# Editing a nanobody against the ATP synthase epsilon chain of Tropheryma whipplei

A phenylalanine on a β-strand is the landmark of this site on the ATP synthase epsilon chain of *Tropheryma whipplei*. Around it lie aliphatic side chains, an asparagine and a glutamate, with methionines on nearby loops. The binder is a 115-residue nanobody.

Target sequence: MATFETKVVSAKSFSLTCSATLVVARTRAGEIGIMAGHEPLLAALVPGSVKIFDSVNSVRALKTGRGFLCMNNNVLEIVASDIEVDTLEQLHGA

Starting nanobody: QVQLQESGGGLVQPGGSLRLSCAASGSLSSFYLTGWYRQPPGKQREWVATIYRNGSPDYADSVKGRFAISRDNAKNTVYLQMNDLKPEDTAVYYCNAADSDGISWGQGTQVTVSS

Backbone model:
């Protein structure tokens, strides 16, 4: 399964680097899903949930403030004002 | 949440073929990823194949060239055509789909490859 590196950083001390198959976020232009090989992208992130799907088919959610996301050369970088781990509603595989 | 139902599993001889189907209760166009996983007896679940929203497929090395994933948006169904089946392909096969709400899984269909 094709993956891409995802780096998430806040202005405070939050830092996460992981391998993802899909990242779903909300931008000023609406919801976006980012997958491996996505064309270069820079978008303004609005406050909300960023969901990161990994190659073992688990999902983690981050609640973020305002920021931006940048995809280039198969690396996604997310920088936001406030980041905390959120609890996903139900259903991580059988 | 979208419901998924697999079908088409069964017993087949080595070298045989099967076609698995995964019917969705909603539109497949809402999913970023749709795919197949399998769990062999006594082993962890492993990835088999994925079809991306744009229709591009991807495969695990162990099945590349033997399996083909496809999608019929009009029928809200994803298929896995399995050719040249081997005993090591014996597993419960699960379909899944990922959208903005998370991952939906089917119940699984048994595939047994035995002489």
């Amino acid at each position: 399964m094709a993956t891409f590196e995802t780096k998430v950083v806040s202005a405070k001390s939050f830092s996460l680097t992981c391998s993802a198959t899909l990242v779903v976020a909300r931008t000023r232009a609406g919801e976006i899903g980012i997958m491996a090989g996505h064309e270069p992208l820079l978008a303004a992130l609005v406050p909300g949930s960023v969901k990161i799907f990994d190659s073992v088919n688990s999902v983690r959610a981050l609640k973020t403030g305002r920021g931006f996301l940048c995809m280039n050369n198969n690396v996604l970088e997310i920088v936001a004002s406030d980041i905390e781990v959120d609890t996903l509603e139900q259903l991580h595989g059988a | 949440q979208v419901q998924l139902q697999e079908s088409g599993g069964g017993l087949v001889q080595p070298g045989g073929s099967l076609r698995l189907s995964c019917a969705a209760s909603g539109s497949l166009s809402s999913f970023y990823l749709t795919g197949w996983y399998r769990q062999p007896p006594g082993k962890q679940r492993e990835w088999v194949a994925t079809i991306y929203r744009n229709g591009s497929p991807d495969y695990a090395d162990s099945v590349k060239g033997r399996f083909a994933i496809s999608r019929d948006n009009a029928k809200n169904t994803v298929y896995l055509q399995m050719n040249d089946l081997k005993p090591e392909d014996t597993a419960v096969y699960y379909c899944n789909a990922a959208d903005s709400d998370g991952i939906s899984w089917g119940q699984g269909t048994q595939v047994t490859v035995s002489s």

The structures here are computed, so every effect on binding is a prediction rather than a measurement. Numbering runs sequentially along each chain, not by an antibody scheme. Each round is compared with the parent, the best design up to that point.

## Round 1: p.Asn96Phe + p.Gly102Gln

Both edits fall in the binder's CDR3, where Asn96 grazes the target's Asn57 and Gly102 grazes its Phe53. The variant is predicted to bind more weakly, and the starting design remains the parent. No reliable pose emerges. Added bulk may crowd the edge of the interface, but neither edit can be blamed individually.

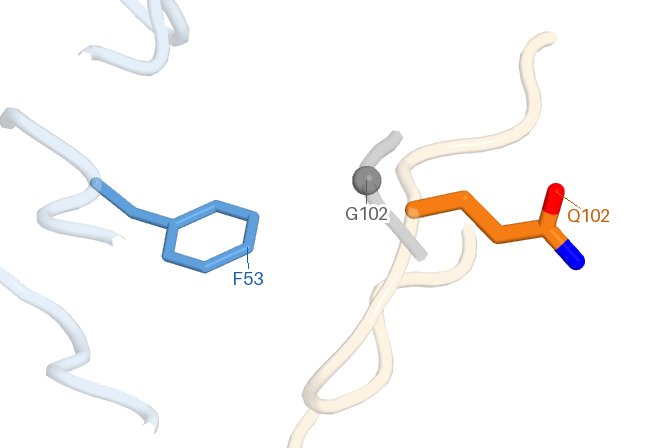
The p.Gly102Gln edit, overlaid on the parent's pose near Phe53, with the old side chain gray, the new one orange and target residues blue. Throughout, dashed lines are the polar contacts of just the one model drawn; the text goes by what most predictions agree on, which may be fewer bonds.

## Round 2: p.Leu33Tyr + p.Ile103Pro

Leu33 in CDR1 rests on the target's Leu22 and Met35, while Ile103 in CDR3 covers its Phe53, Asn57 and Val59. This pair is predicted to bind much more tightly and is carried forward.

Tyr33 keeps Leu22, gives up Met35, reaches the target's Met1 and Thr21, and hydrogen-bonds to Thr21. Pro103 retains the isoleucine's partners. The binder's framework Tyr37 also gains contact with target Ser55 and Val56, including a hydrogen bond to the Ser55 backbone. The broader footprint plausibly explains the gain, though the credit belongs to the pair.

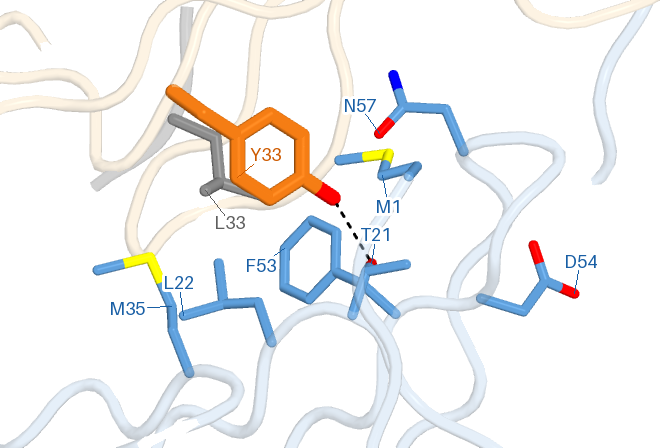
The p.Leu33Tyr edit, with target residues including Met1, Thr21, Leu22 and Met35.

## Round 3: p.Tyr52Val

Tyr52 in CDR2 lies against the target's Met35. Valine here is predicted to be very harmful, and the edit is dropped. The model cannot place the variant with confidence, perhaps because a short, branched side chain falls short of the methionine's loop.

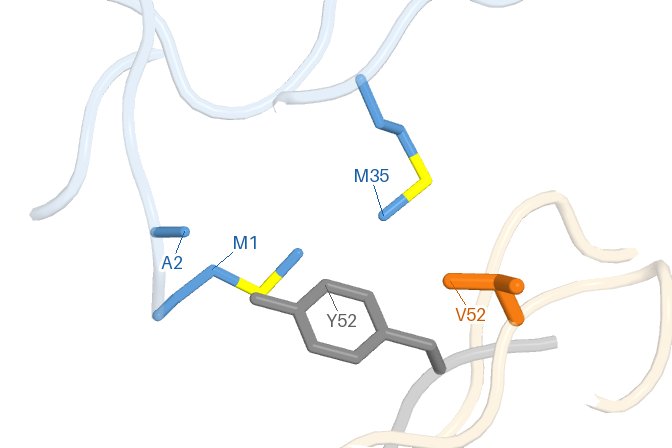
The p.Tyr52Val edit beside target Met1, Ala2 and Met35.

## Round 4: p.Tyr52Phe

This edit removes only the hydroxyl from the ring that contacts target Met35. Binding is predicted to be much weaker, so Tyr52 stays.

Phe52 still touches Met35 and adds the target's Met1, but elsewhere the binder's Tyr32 loses Met35, Tyr33 stops packing against Thr21, and Tyr37 against Ser55. A polar tip may help seat the binder, although the hydroxyl had no modelled hydrogen bond to the target.

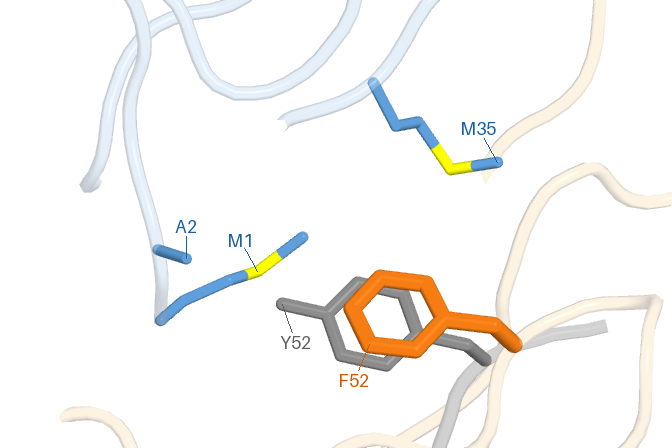
The p.Tyr52Phe edit beside target Met1, Ala2 and Met35.

## Round 5: p.Tyr33Phe + p.Ser100Met

Tyr33 contacts the target's Met1, Thr21 and Leu22, with a hydrogen bond to Thr21. Ser100 in CDR3 makes a backbone hydrogen bond to target Lys51. Together the edits are predicted to be very harmful, and neither is kept. With no dependable pose, the cause could be the missing tyrosine hydroxyl, the methionine's bulk or both.

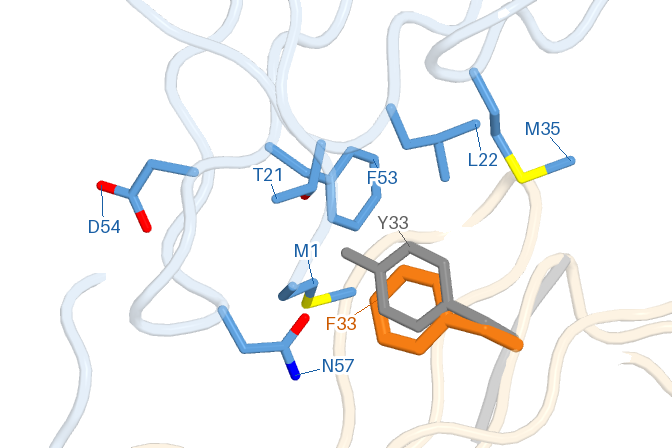
The p.Tyr33Phe edit, superimposed on the parent's pose, with target residues including Met1, Thr21 and Leu22.

## Round 6: p.Tyr32Phe

Tyr32 in CDR1 nestles against the target's Leu22, Val24, Gly33 and Met35, and hydrogen-bonds to Glu31 and the Gly33 backbone. The phenylalanine variant is predicted to bind far more weakly and is set aside. It has no convincing pose. Since only the hydroxyl is gone, that group probably fixes the ring in place through its polar contacts.

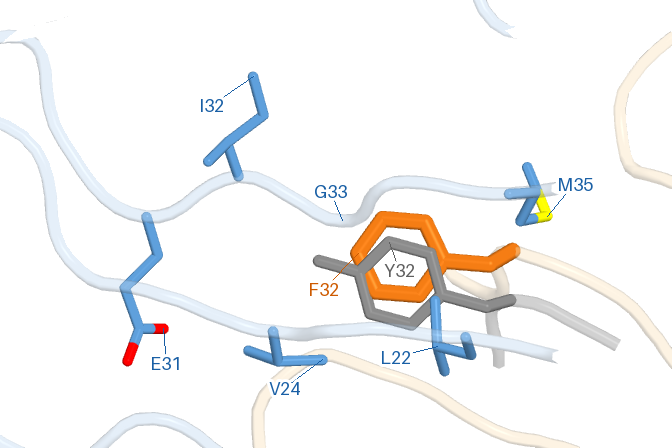
The p.Tyr32Phe edit among target Leu22, Val24, Glu31, Ile32, Gly33 and Met35.

## Round 7: p.Tyr32Ser + p.Ser100Leu

These edits replace the tyrosine spanning target Leu22, Val24, Glu31, Gly33 and Met35, and the serine whose backbone meets Lys51. The pair is predicted to be very harmful, and the parent stands. The binder's placement becomes uncertain. Ser32 offers a hydroxyl without the ring's reach, and Leu100 may be too large, but their effects cannot be separated.

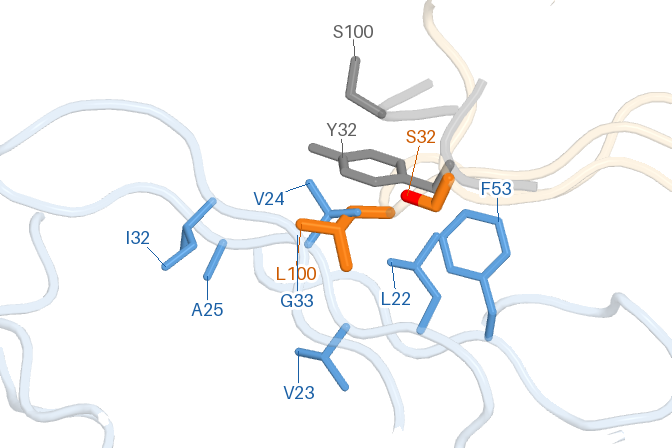
The p.Tyr32Ser + p.Ser100Leu edits, laid over the parent's pose, with target residues including Leu22, Val24, Gly33 and Phe53.

## Round 8: p.Thr50Ile

Thr50 in CDR2 only brushes the target's Met1. With isoleucine, the nanobody is predicted to bind much more weakly, so threonine is retained. No trustworthy pose results, and so marginal a contact does not explain so large a loss.

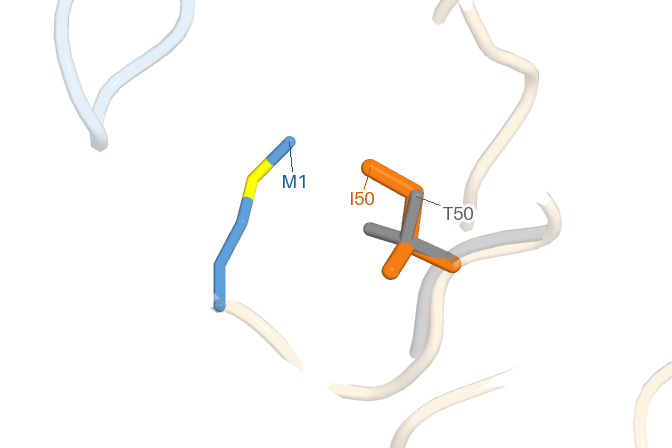
The p.Thr50Ile edit, overlaid on the parent's pose near target Met1.

## Round 9: p.Tyr32Leu

Leucine replaces the tyrosine that sits on target Leu22, Val24, Gly33 and Met35 and bonds to Glu31 and Gly33. The edit is predicted to be very harmful and is discarded. Again there is no settled pose, suggesting that hydrophobic bulk alone cannot satisfy this partly polar patch.

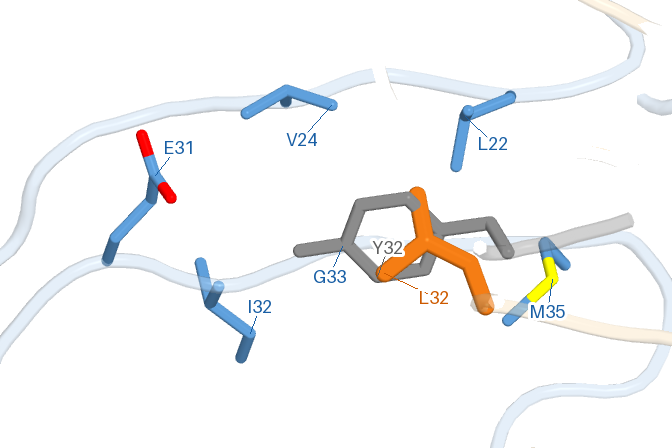
The p.Tyr32Leu edit among target Leu22, Val24, Glu31, Ile32, Gly33 and Met35.

## Round 10: p.Tyr52Arg

Arginine takes the place of the CDR2 ring that leans on target Met35. This variant is predicted to bind more tightly and becomes the parent.

Arg52 keeps Met35 and adds a hydrogen bond to the backbone of target Ala36. Its aliphatic stem can do the packing while its guanidinium reaches a polar partner, which likely accounts for the gain. Other binder residues adjust: Tyr32 trades Met35 for Ile32, Tyr33 trades Thr21 for Met35, and Tyr37 hydrogen-bonds to Asn57.

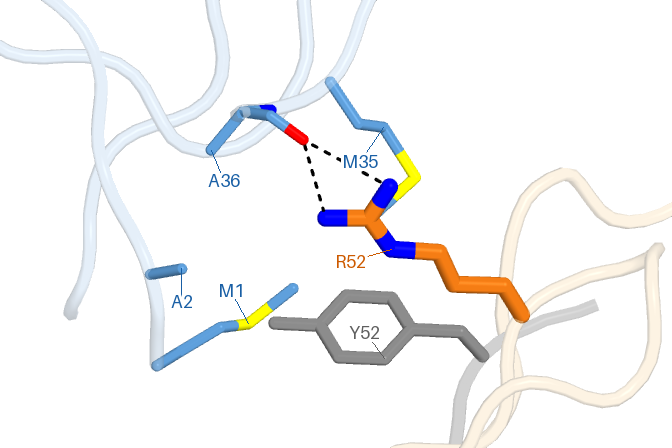
The p.Tyr52Arg edit beside target Met1, Ala2, Met35 and Ala36.

## Round 11: p.Ala98Val

Ala98 in CDR3 sits against the target's Phe53. Valine is predicted to be harmful, and alanine stays.

Val98 still meets Phe53. The binder's Thr50 gains packing against target Met1 and its Asp58 bonds to the Ala2 backbone, but Tyr32 loses Ile32. The extra methyl groups may nudge the binder out of its best fit, though the contacts give no clear answer.

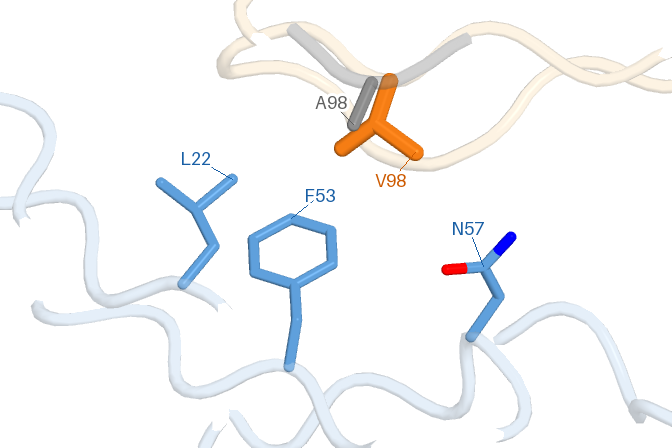
The p.Ala98Val edit near target Leu22, Phe53 and Asn57.

## Round 12: p.Pro103Leu

Pro103 lies across the target's Phe53, Asn57 and Val59. Leucine is predicted to be helpful, and the edit passes into the parent.

Leu103 has the same partners, while hydrogen bonds from the binder's Tyr33 to Asn57 and Ser100 to Glu31 disappear. The contacts alone therefore do not explain the gain. A longer hydrophobic side chain may simply cover Phe53 and Val59 more snugly.

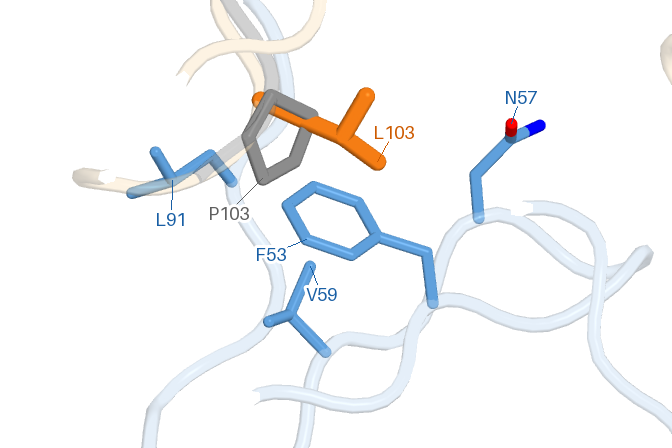
The p.Pro103Leu edit near target Phe53, Asn57, Val59 and Leu91.

## Round 13: p.Tyr32Pro

Tyr32 now contacts the target's Leu22, Val24, Ile32 and Gly33 and hydrogen-bonds to Glu31. The proline variant is predicted to bind far more weakly and goes no further. It yields no credible pose. Proline lacks both the aromatic ring and the hydroxyl, and may also distort CDR1.

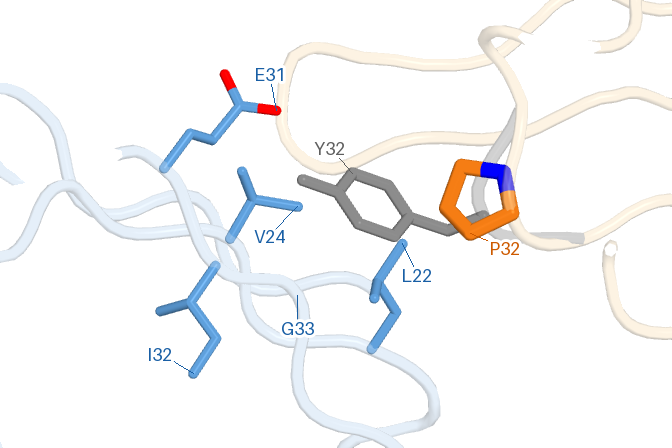
The p.Tyr32Pro edit, superimposed on the parent's pose, among target Leu22, Val24, Glu31, Ile32 and Gly33.

## Round 14: p.Leu103Ala

This edit trims the leucine covering target Phe53, Asn57 and Val59 to a methyl group. It is predicted to be very harmful, and leucine is kept.

Ala103 reaches only Asn57. The binder's Tyr33 gains a hydrogen bond to Asn57, and Tyr37 exchanges its own for contacts with Ser55 and Val56. These shifts apparently cannot make up for uncovering Phe53 and Val59, which isoleucine, proline and leucine all reach.

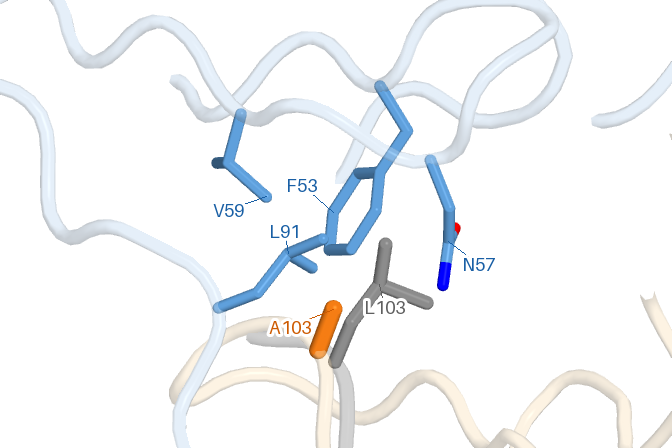
The p.Leu103Ala edit near target Phe53, Asn57, Val59 and Leu91.

## Round 15: p.Ser100Asp

Ser100 holds the target's Lys51 through a backbone hydrogen bond. With aspartate, binding is predicted to be much weaker, and the parent is unchanged. The pose is unresolved, but repulsion between the new carboxylate and the nearby target Glu31 is a reasonable guess.

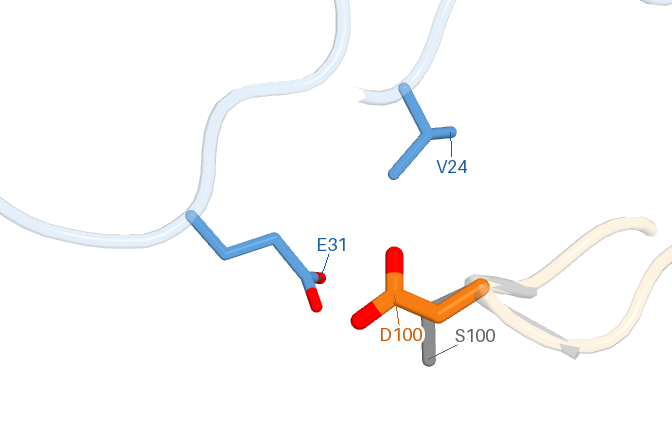
The p.Ser100Asp edit, laid over the parent's pose near target Val24 and Glu31.

## Round 16: p.Ser100Thr

Threonine adds a methyl group to the serine whose backbone bonds to target Lys51. The variant is predicted to bind more weakly and is not adopted.

Thr100 preserves that bond, and it both touches and hydrogen-bonds to target Glu31. The added contacts do not explain the loss, though β-branching may strain the loop or crowd the glutamate.

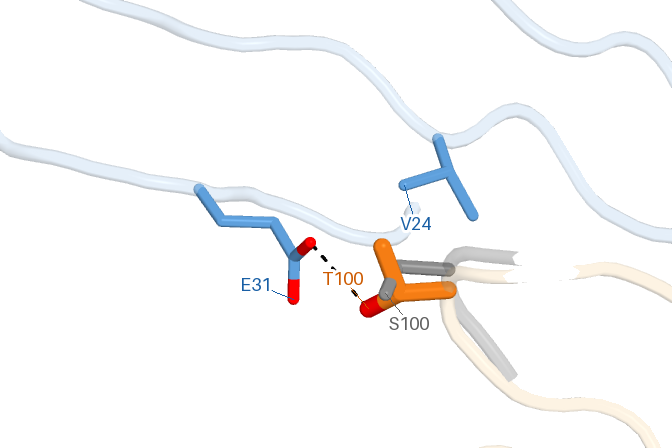
The p.Ser100Thr edit near target Val24 and Glu31.

## Round 17: p.Arg52Leu

Arg52 lies along the target's Met35 and hydrogen-bonds to the Ala36 backbone. Leucine is predicted to be very harmful, so arginine remains.

Leu52 keeps Met35 but cannot make the hydrogen bond, and the binder's Tyr32 loses target Ile32. Taken with valine and phenylalanine, this suggests that the position needs a polar end as well as a surface for packing.

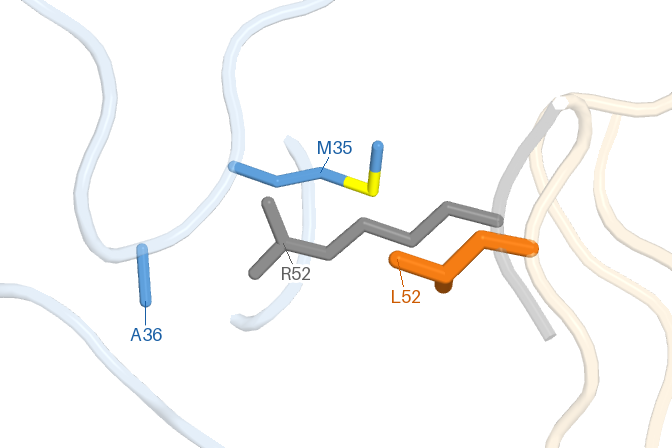
The p.Arg52Leu edit beside target Met35 and Ala36.

## The resulting design

The best design is the one from round 12, which differs from the start by p.Leu33Tyr + p.Tyr52Arg + p.Ile103Leu. It is predicted to bind much more tightly than the starting nanobody, with a confidently modelled interface.

Final nanobody: QVQLQESGGGLVQPGGSLRLSCAASGSLSSFYYTGWYRQPPGKQREWVATIRRNGSPDYADSVKGRFAISRDNAKNTVYLQMNDLKPEDTAVYYCNAADSDGLSWGQGTQVTVSS

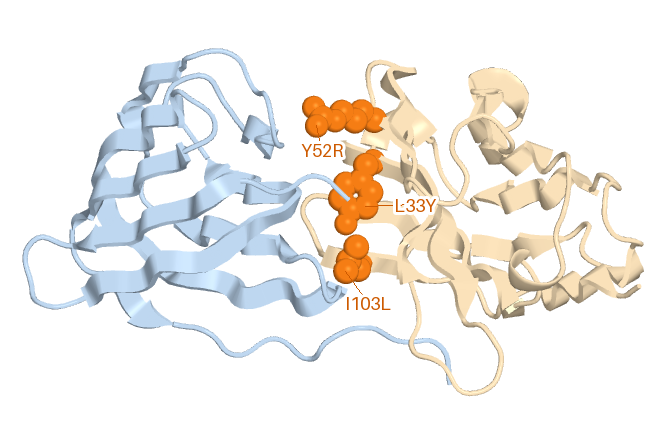
The final complex, with the target pale blue, the binder pale orange and side chains that differ from the start as orange spheres.

## What this target wants from a binder

The predictions favor hydrophobic packing held in register by polar tips. At binder position 32 that means tyrosine, with its ring on target Leu22, Val24, Ile32 and Gly33 and its hydroxyl available to Glu31. Position 52 does best with arginine, which follows Met35 and reaches the Ala36 backbone. Tyr33 covers Met1, Leu22 and Met35, although its benefit was never tested alone.

Over the target's Phe53 and Val59, the models favor a substantial aliphatic side chain at binder position 103, with leucine the best tried. Nearby, small residues are preferred: Ala98 against Phe53, and uncharged Ser100 with its backbone bond to Lys51. The framework completes the interface, with Tyr37 and Trp105 on target Asn57, Trp105 also on Leu91, and Trp47 on Met1, though none of these binder residues was varied.

The predictions argue against replacing Tyr32, using a purely hydrophobic side chain at 52, shrinking 103 to alanine, enlarging 98 or 100, placing an acid near target Glu31, or putting isoleucine at 50. Extra contacts alone do not ensure tighter predicted binding.